Editing a helical minibinder against terminase

The starting design is a 65-residue, three-helix minibinder that sits across a partly hydrophobic patch of a terminase and an adjoining loop. Nothing here is measured in the lab: both the structures and the effects on binding are computed predictions.

Target sequence: MSTVTRSIENDQNRQMLVKFLEGRAMPFTVTITDGKRRTNDQNELQRKWVLEIHQQLGDRTPEEVRGYCKLHFGVPILRHENPAFKEEYDKVIRPLPYEAKLKLMMEPFDFGITRVMTTRQKTAYLDAINQHFSEQGVILTNPEDLKFRGAA

Starting design: DEEEEELEEIFSLMDEEGLAIMILRLRGIIIVLISEGDEKRVKKYRNQRRVARRVYERKKRKRAQ

The predicted pose of the binder on its target:
């Protein structure tokens, strides 16, 4: 069963939506949500993968997995692509012992990594996570499967 | 409490310049979170900034001795 979903980002998209609705036979239901869905999908995917990694490897808590991912995959992307982040990180965090760096990525510190990423950077971050843990035998939920669960 | 002790321990590993940078970063994060209405995270990062400032001021006083 297919649900029609359209992202309305400009006036042309809006006009096409109006034409679509005019031609569709009643009855039907329309749901409109503000904003873009891609960021929420990526945040949800990361949360699911963190739990799956925790469950399949069993060596770390979910927070430790999340902190590891932020430190090992998030930091390198931002250090390479965001000069302001690199300067701050290299002065403040990089000189610290490894365990302190890891703790800074976890609650209660929750050092901001993913919240300052663009969508492209977060995609690269998730790809690095997937590649790393798949090489260790972890089976992660396919992003395409996650997108279709809300439509069922 | 235990969370505050952990915060102080980690911030104490930073030098004065590092703490000053961290305090400024925390202020920026808090301003954004206020505009988003995320009261829980505002409280969390305000607590961190308070502890970081306490450690920073302690290091400044010790250096001035």
């Amino acid at each position: 069963m297919s649900t029609v979903t359209r992202s309305i980002e400009n006036d042309q998209n809006r006009q096409m939506l109006v034409k679509f609705l005019e031609g569709r036979a009643m009855p039907f239901t329309v749901t409109i949500t503000d904003g873009k869905r891609r960021t929420n999908d990526q945040n949800e995917l990361q949360r699911k993968w963190v739990l799956e990694i925790h469950q399949q490897l069993g060596d770390r808590t979910p927070e430790e997995v999340r902190g590891y991912c932020k430190l090992h995959f998030g930091v390198p992307i931002l250090r390479h692509e965001n000069p302001a982040f690199k300067e701050e990180y290299d002065k403040v965090i990089r000189p610290l012992p490894y365990e302190a760096k890891l703790k800074l990525m976890m609650e209660p510190f929750d050092f901001g990594i993913t919240r300052v990423m663009t969508t492209r950077q977060k995609t690269a971050y998730l790809d690095a996570i997937n590649q790393h843990f798949s090489e260790q035998g972890v089976i992660l939920t396919n992003p395409e499967d996650l997108k279709f669960r809300g439509a069922a | 409490d235990e969370e505050e002790e952990e915060l102080e321990e980690i911030f104490s590993l930073m030098d004065e310049e590092g703490l000053a940078i961290m305090i400024l970063r925390l202020r920026g994060i808090i301003i954004v979170l206020i505009s988003e209405g995320d009261e829980k995270r505002v409280k969390k990062y305000r607590n961190q900034r308070r502890v970081a400032r306490r450690v920073y001021e302690r290091k400044k006083r010790k250096r001035a001795q």

The binder's E3, L7, I10 and F11 on helix 1 cover target P108 and F109, with I10 also reaching A100, K103 and L104. M14, in the following loop, rests on target V92, L96 and L104. Helix 2 runs past target E88, K91, V92, F111 and R115, while helix 3 makes polar contacts along the target loop from E107 to D110.

Each design is built on the best one so far, the template. Residues named here with numbers above 65 are the target's, and the rest are the binder's.

1. L7A+R25P scores far below the starting design. No reliable pose emerges. Alanine gives up most of the side chain that meets target P108 and F109, while proline cannot replace R25's salt bridge to E88 and probably distorts helix 2. Either could be responsible.

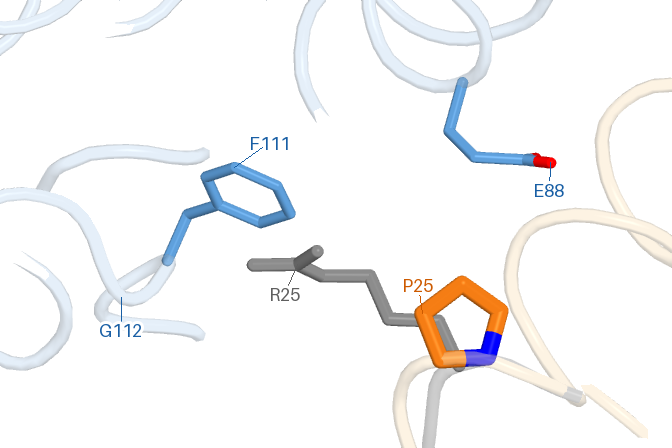
R25P beside target E88, F111 and G112, with the old side chain gray, the new one orange and target residues blue. In every panel, a dashed line is a polar contact in that particular model; the text counts only contacts that most of the models share.

2. I21L+Q48H is predicted to impair binding severely. Leucine keeps target K91 and V92 but leaves E88, and histidine keeps the backbone hydrogen bond to P108 but not to F109. Binder I10 and M14 also lose some packing, though M22 and K44 gain contacts. The weakened backbone pairing may contribute.

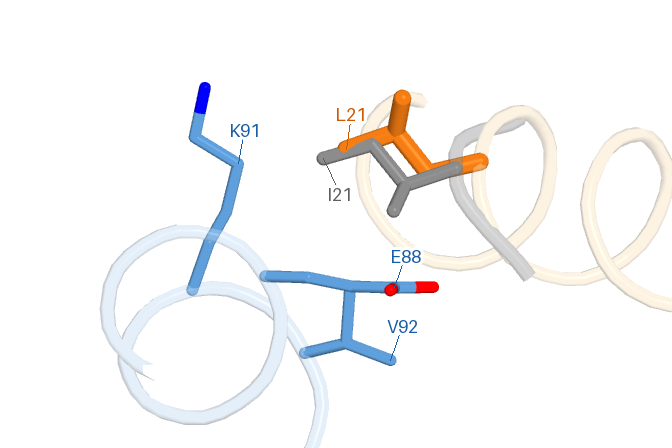
I21L with target E88, K91 and V92.

3. E6G+E36D scores below the template. E6 only grazes the target, but glycine may destabilize helix 1. The shorter aspartate loses E36's salt bridge to target R115, suggesting that reach matters as well as charge. Binder Q48 also loses its hydrogen bond to F109.

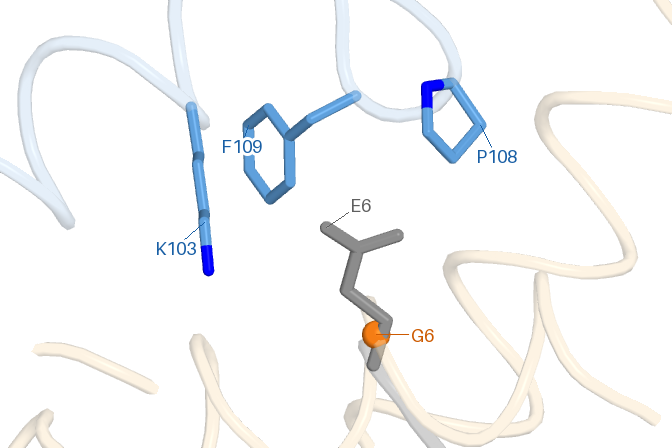
E6G near target K103, P108 and F109.

4. L24R+K44Q is predicted to improve binding and becomes the template. Glutamine trades K44's salt bridges for hydrogen bonds to target E107 and the P108 backbone, while binder R41 takes over the bridges to E107 and D110. Neither residue at 24 makes steady contact here, so the richer polar network on helix 3 is the likelier explanation, though it is not isolated.

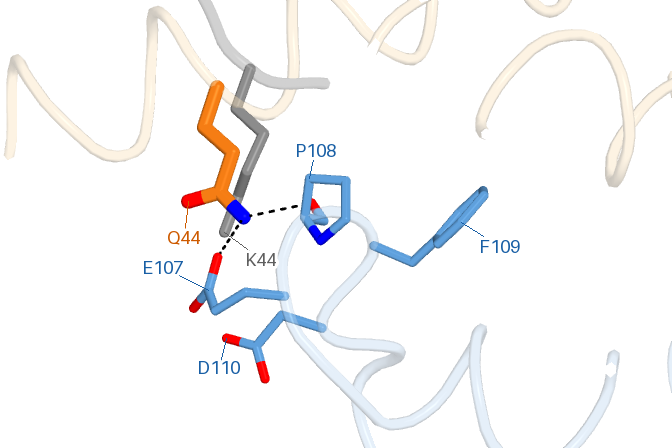
K44Q beside target E107, P108, F109 and D110.

5. With E17D+Q44W, the design scores far below the template. Aspartate preserves the salt bridge to target K91. Tryptophan lies against E107 and P108 and keeps the backbone hydrogen bond, but loses glutamine's bond to E107. Bulk may be a poor substitute for a polar partner at this acidic site.

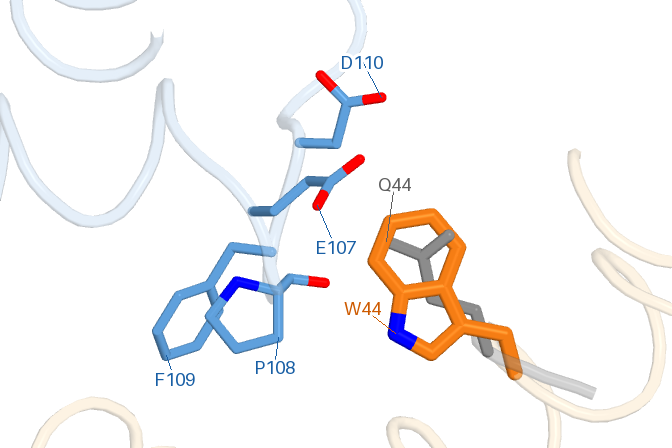
Q44W with target E107, P108, F109 and D110.

6. E6W+Q44Y is predicted to impair binding greatly. Tryptophan replaces E6's salt bridge to target K103 with packing against K103 and P108. Tyrosine drops the E107 hydrogen bond, and binder R41's salt bridges disappear. This again suggests that a large aromatic ring fits poorly at 44.

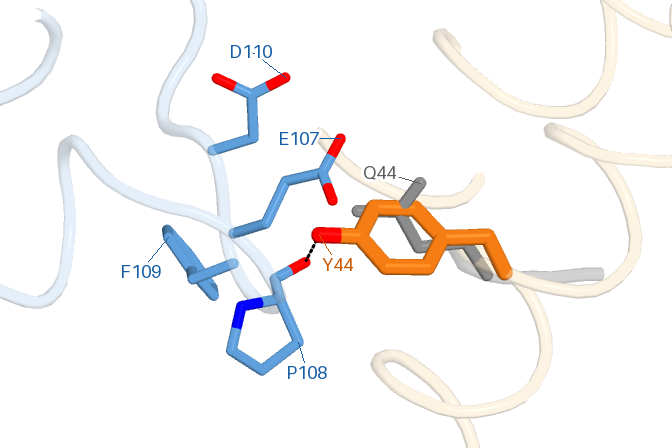
Q44Y next to target E107, P108, F109 and D110.

7. R25Y+L33Y scores above the template, and both edits carry forward. Y25 gives up the salt bridge to target E88 but retains the F111 packing and the hydrogen bond to the G112 backbone. Y33 rests against R115, which leucine only brushes. In this design binder R24 pairs with E88, perhaps covering for the lost arginine. Either tyrosine, or both, could supply the gain.

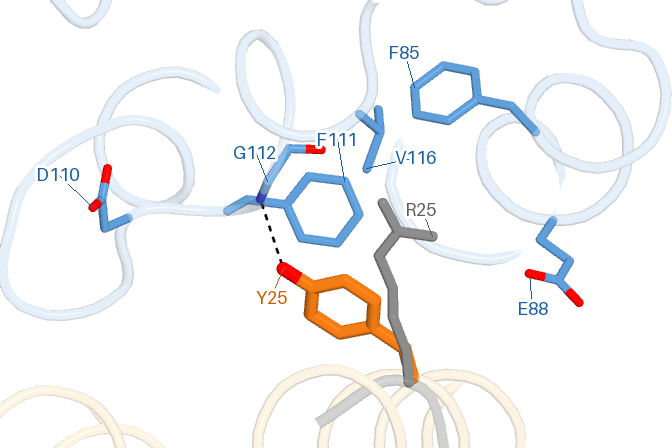
R25Y among target F85, E88, F111 and G112.

8. L7N+I21H scores far below the new template. Asparagine hardly reaches target F109, which leucine covers, and histidine loses the contact with E88. Binder I10 also comes off A100 and F109. Making these hydrophobic positions polar plausibly costs more than the new F109 contacts from M22 and Y45 return.

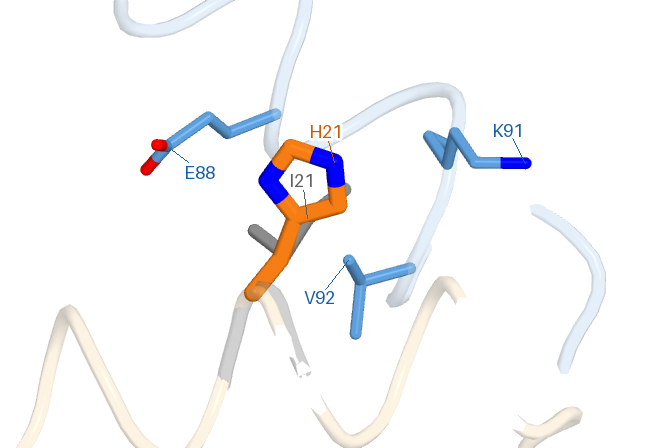
I21H beside target E88, K91 and V92.

9. For I21M+Y25E, the prediction is strongly impaired binding. Methionine touches the same target residues as isoleucine. Glutamate, however, abandons F111 and G112 and puts a negative charge near target E88. Repulsion and lost packing at 25 look the likelier causes, though helix 1 sheds contacts too.

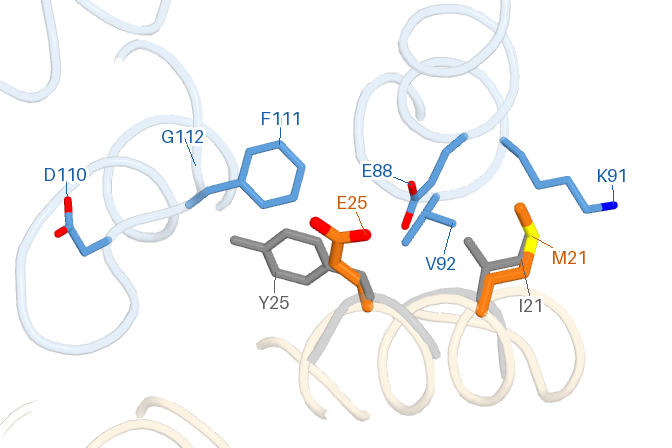
I21M+Y25E with target E88, K91, V92, F111 and G112.

10. I10A+R41L scores far below the template, and the binder cannot be placed reliably. Alanine is probably too small to fill I10's place against target A100, L104 and F109. Leucine has no charge to pair with E107 and D110, so hydrophobic and ionic contacts are sacrificed together.

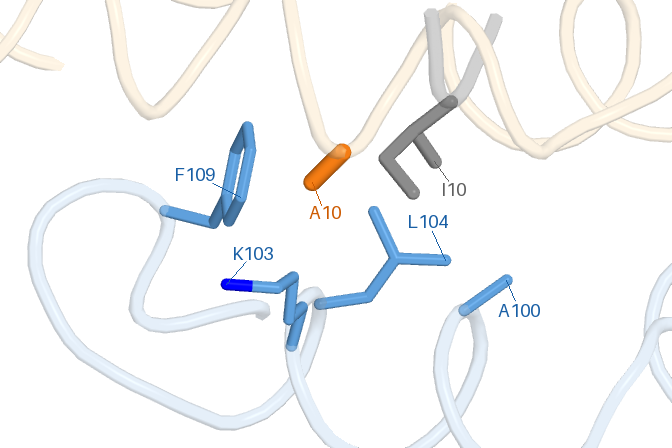
I10A near target A100, K103, L104 and F109.

11. L7M+M14Y is predicted to impair binding sharply. M7 keeps target F109 and adds P108, while Y14 keeps V92 and L96 but loses L104. A rigid ring may follow this hydrophobic surface less well than flexible methionine, although the modest contact changes do not fully explain the drop.

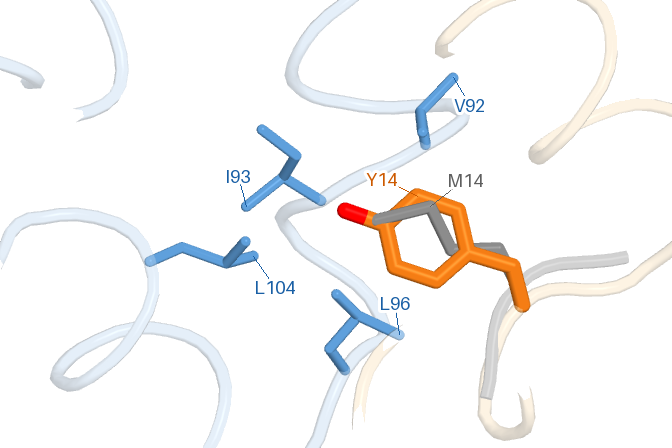
M14Y with target V92, I93, L96 and L104.

12. The M14K+I21M design scores far below the template and has no dependable pose. Lysine brings a charge to the spot where M14 meets target V92, L96 and L104, which should be costly to bury. Methionine at 21 also appears in design 9, so it may share the blame.

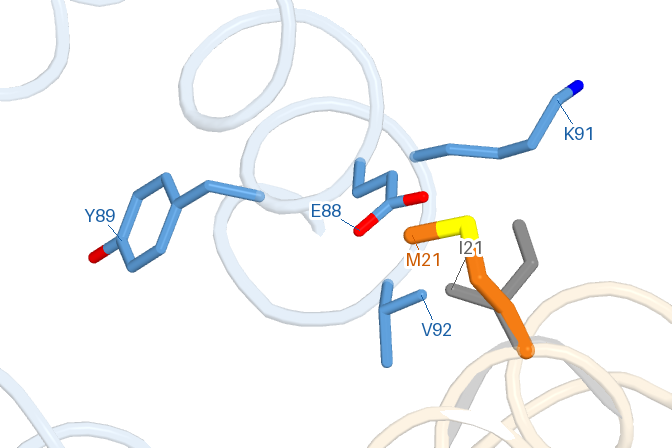
I21M laid onto the template's pose, beside target E88, Y89, K91 and V92.

13. F11D+E36W is predicted to impair binding heavily, leaving the binder's placement uncertain. Aspartate puts a charge where F11's ring meets target F109, and tryptophan cannot form E36's salt bridge with R115. Both are plausible chemical mismatches.

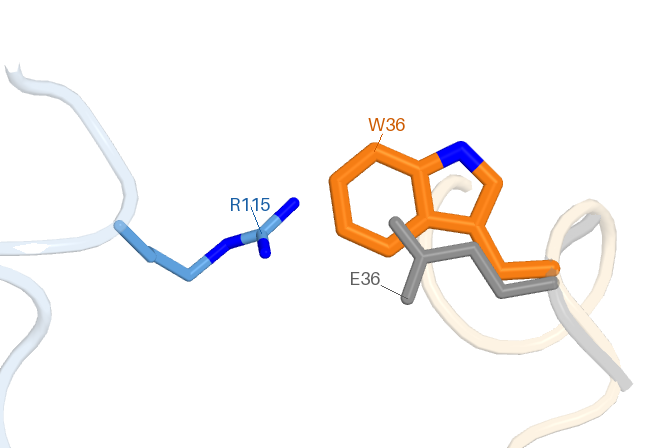
E36W overlaid on the template's pose, with target R115.

14. L7I+G18I scores far below the template. I7 still meets target F109 and adds P108. I18 presses on V92, which glycine only skims, while binder M14 loses V92 and L104. The added side chain may be crowding methionine out of its site.

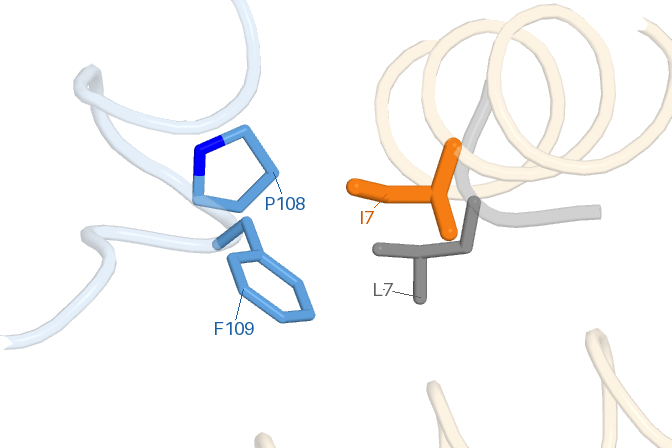
L7I beside target P108 and F109.

15. With I10F+Y25Q, binding is predicted to be greatly impaired. There is no trustworthy pose to inspect. Phenylalanine may be too bulky for I10's place among target A100, L104 and F109, and glutamine lacks the ring that Y25 lays against F111.

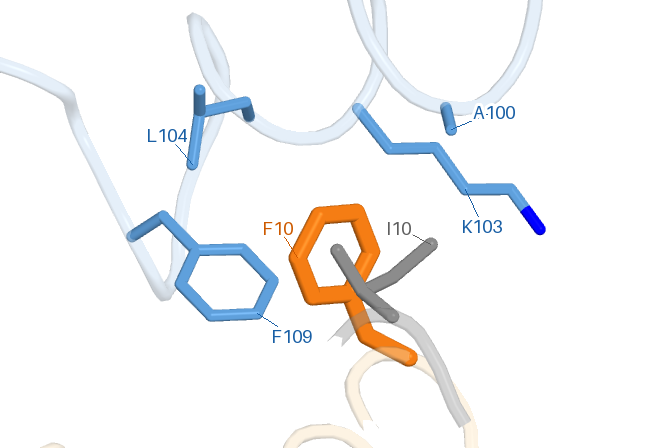
I10F with target A100, K103, L104 and F109.

16. V32D+Y45R scores far below the template, without a convincing pose. V32 only just reaches target R115, whereas Y45 hydrogen-bonds to the D110 backbone. Arginine may disturb that bond, and aspartate, a poor helix former, may unsettle helix 2.

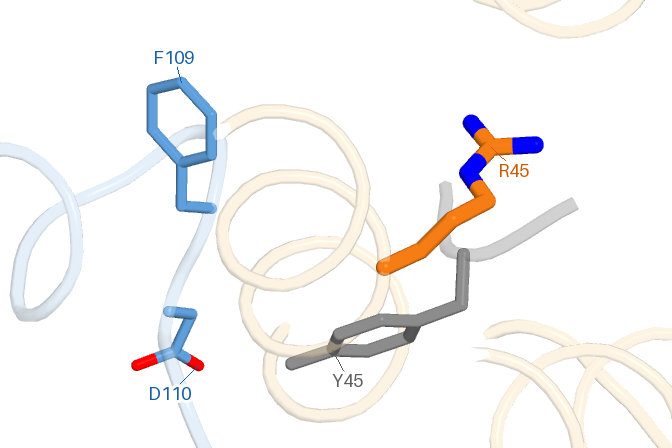
Y45R placed on the template's pose, near target F109 and D110.

17. I21R+Y45R scores about level with the template, which stays. R21 keeps isoleucine's packing partners, presumably through its long aliphatic stem, and adds salt bridges to target E87 and E88. R45 bonds to the backbone of P108 and F109 instead of D110. Lost packing at binder E6, I10 and M14 may offset the gains. Since Y45R is tolerated here, V32D becomes the stronger suspect in design 16.

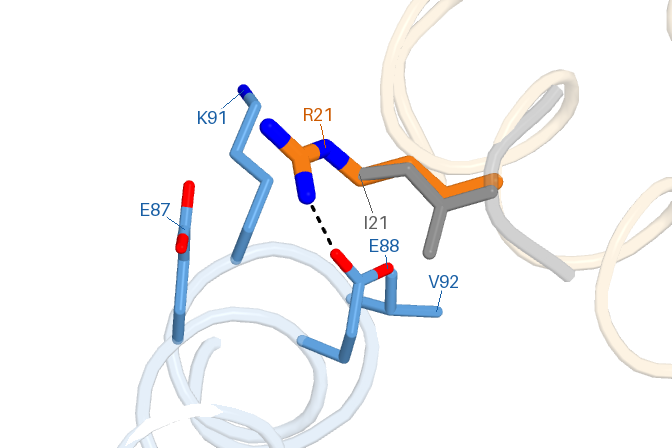
I21R among target E87, E88, K91 and V92.

The best overall is design 7, which carries L24R+R25Y+L33Y+K44Q. It scores far above the starting design, and its interface is predicted with confidence.

Final design: DEEEEELEEIFSLMDEEGLAIMIRYLRGIIIVYISEGDEKRVKQYRNQRRVARRVYERKKRKRAQ

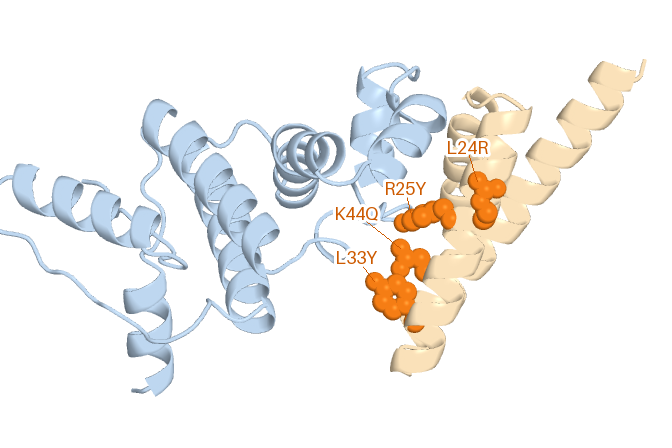
The final complex, with the target pale blue, the binder pale orange and side chains that differ from the start as orange spheres.

Because the edits come in pairs, preferences at single positions remain inferences. The predictions favor a closely fitted hydrophobic center: binder L7, I10 and F11 around target F109, flexible M14 against V92, L96 and L104, and a small residue at 18. Position 21 seems to need aliphatic packing along target E88, K91 and V92, which isoleucine or arginine can supply.

Around that center, they favor tyrosines at 25 and 33 against target F111 and R115, glutamines at 44 and 48 bonding to the target loop, and complementary charges: R24 with target E88, E36 with R115, and R41 with E107 and D110. They disfavor charge at 11 or 14, a much smaller or larger residue at 10, an acid at 25, large aromatics at 44, and substitutions likely to weaken the helices.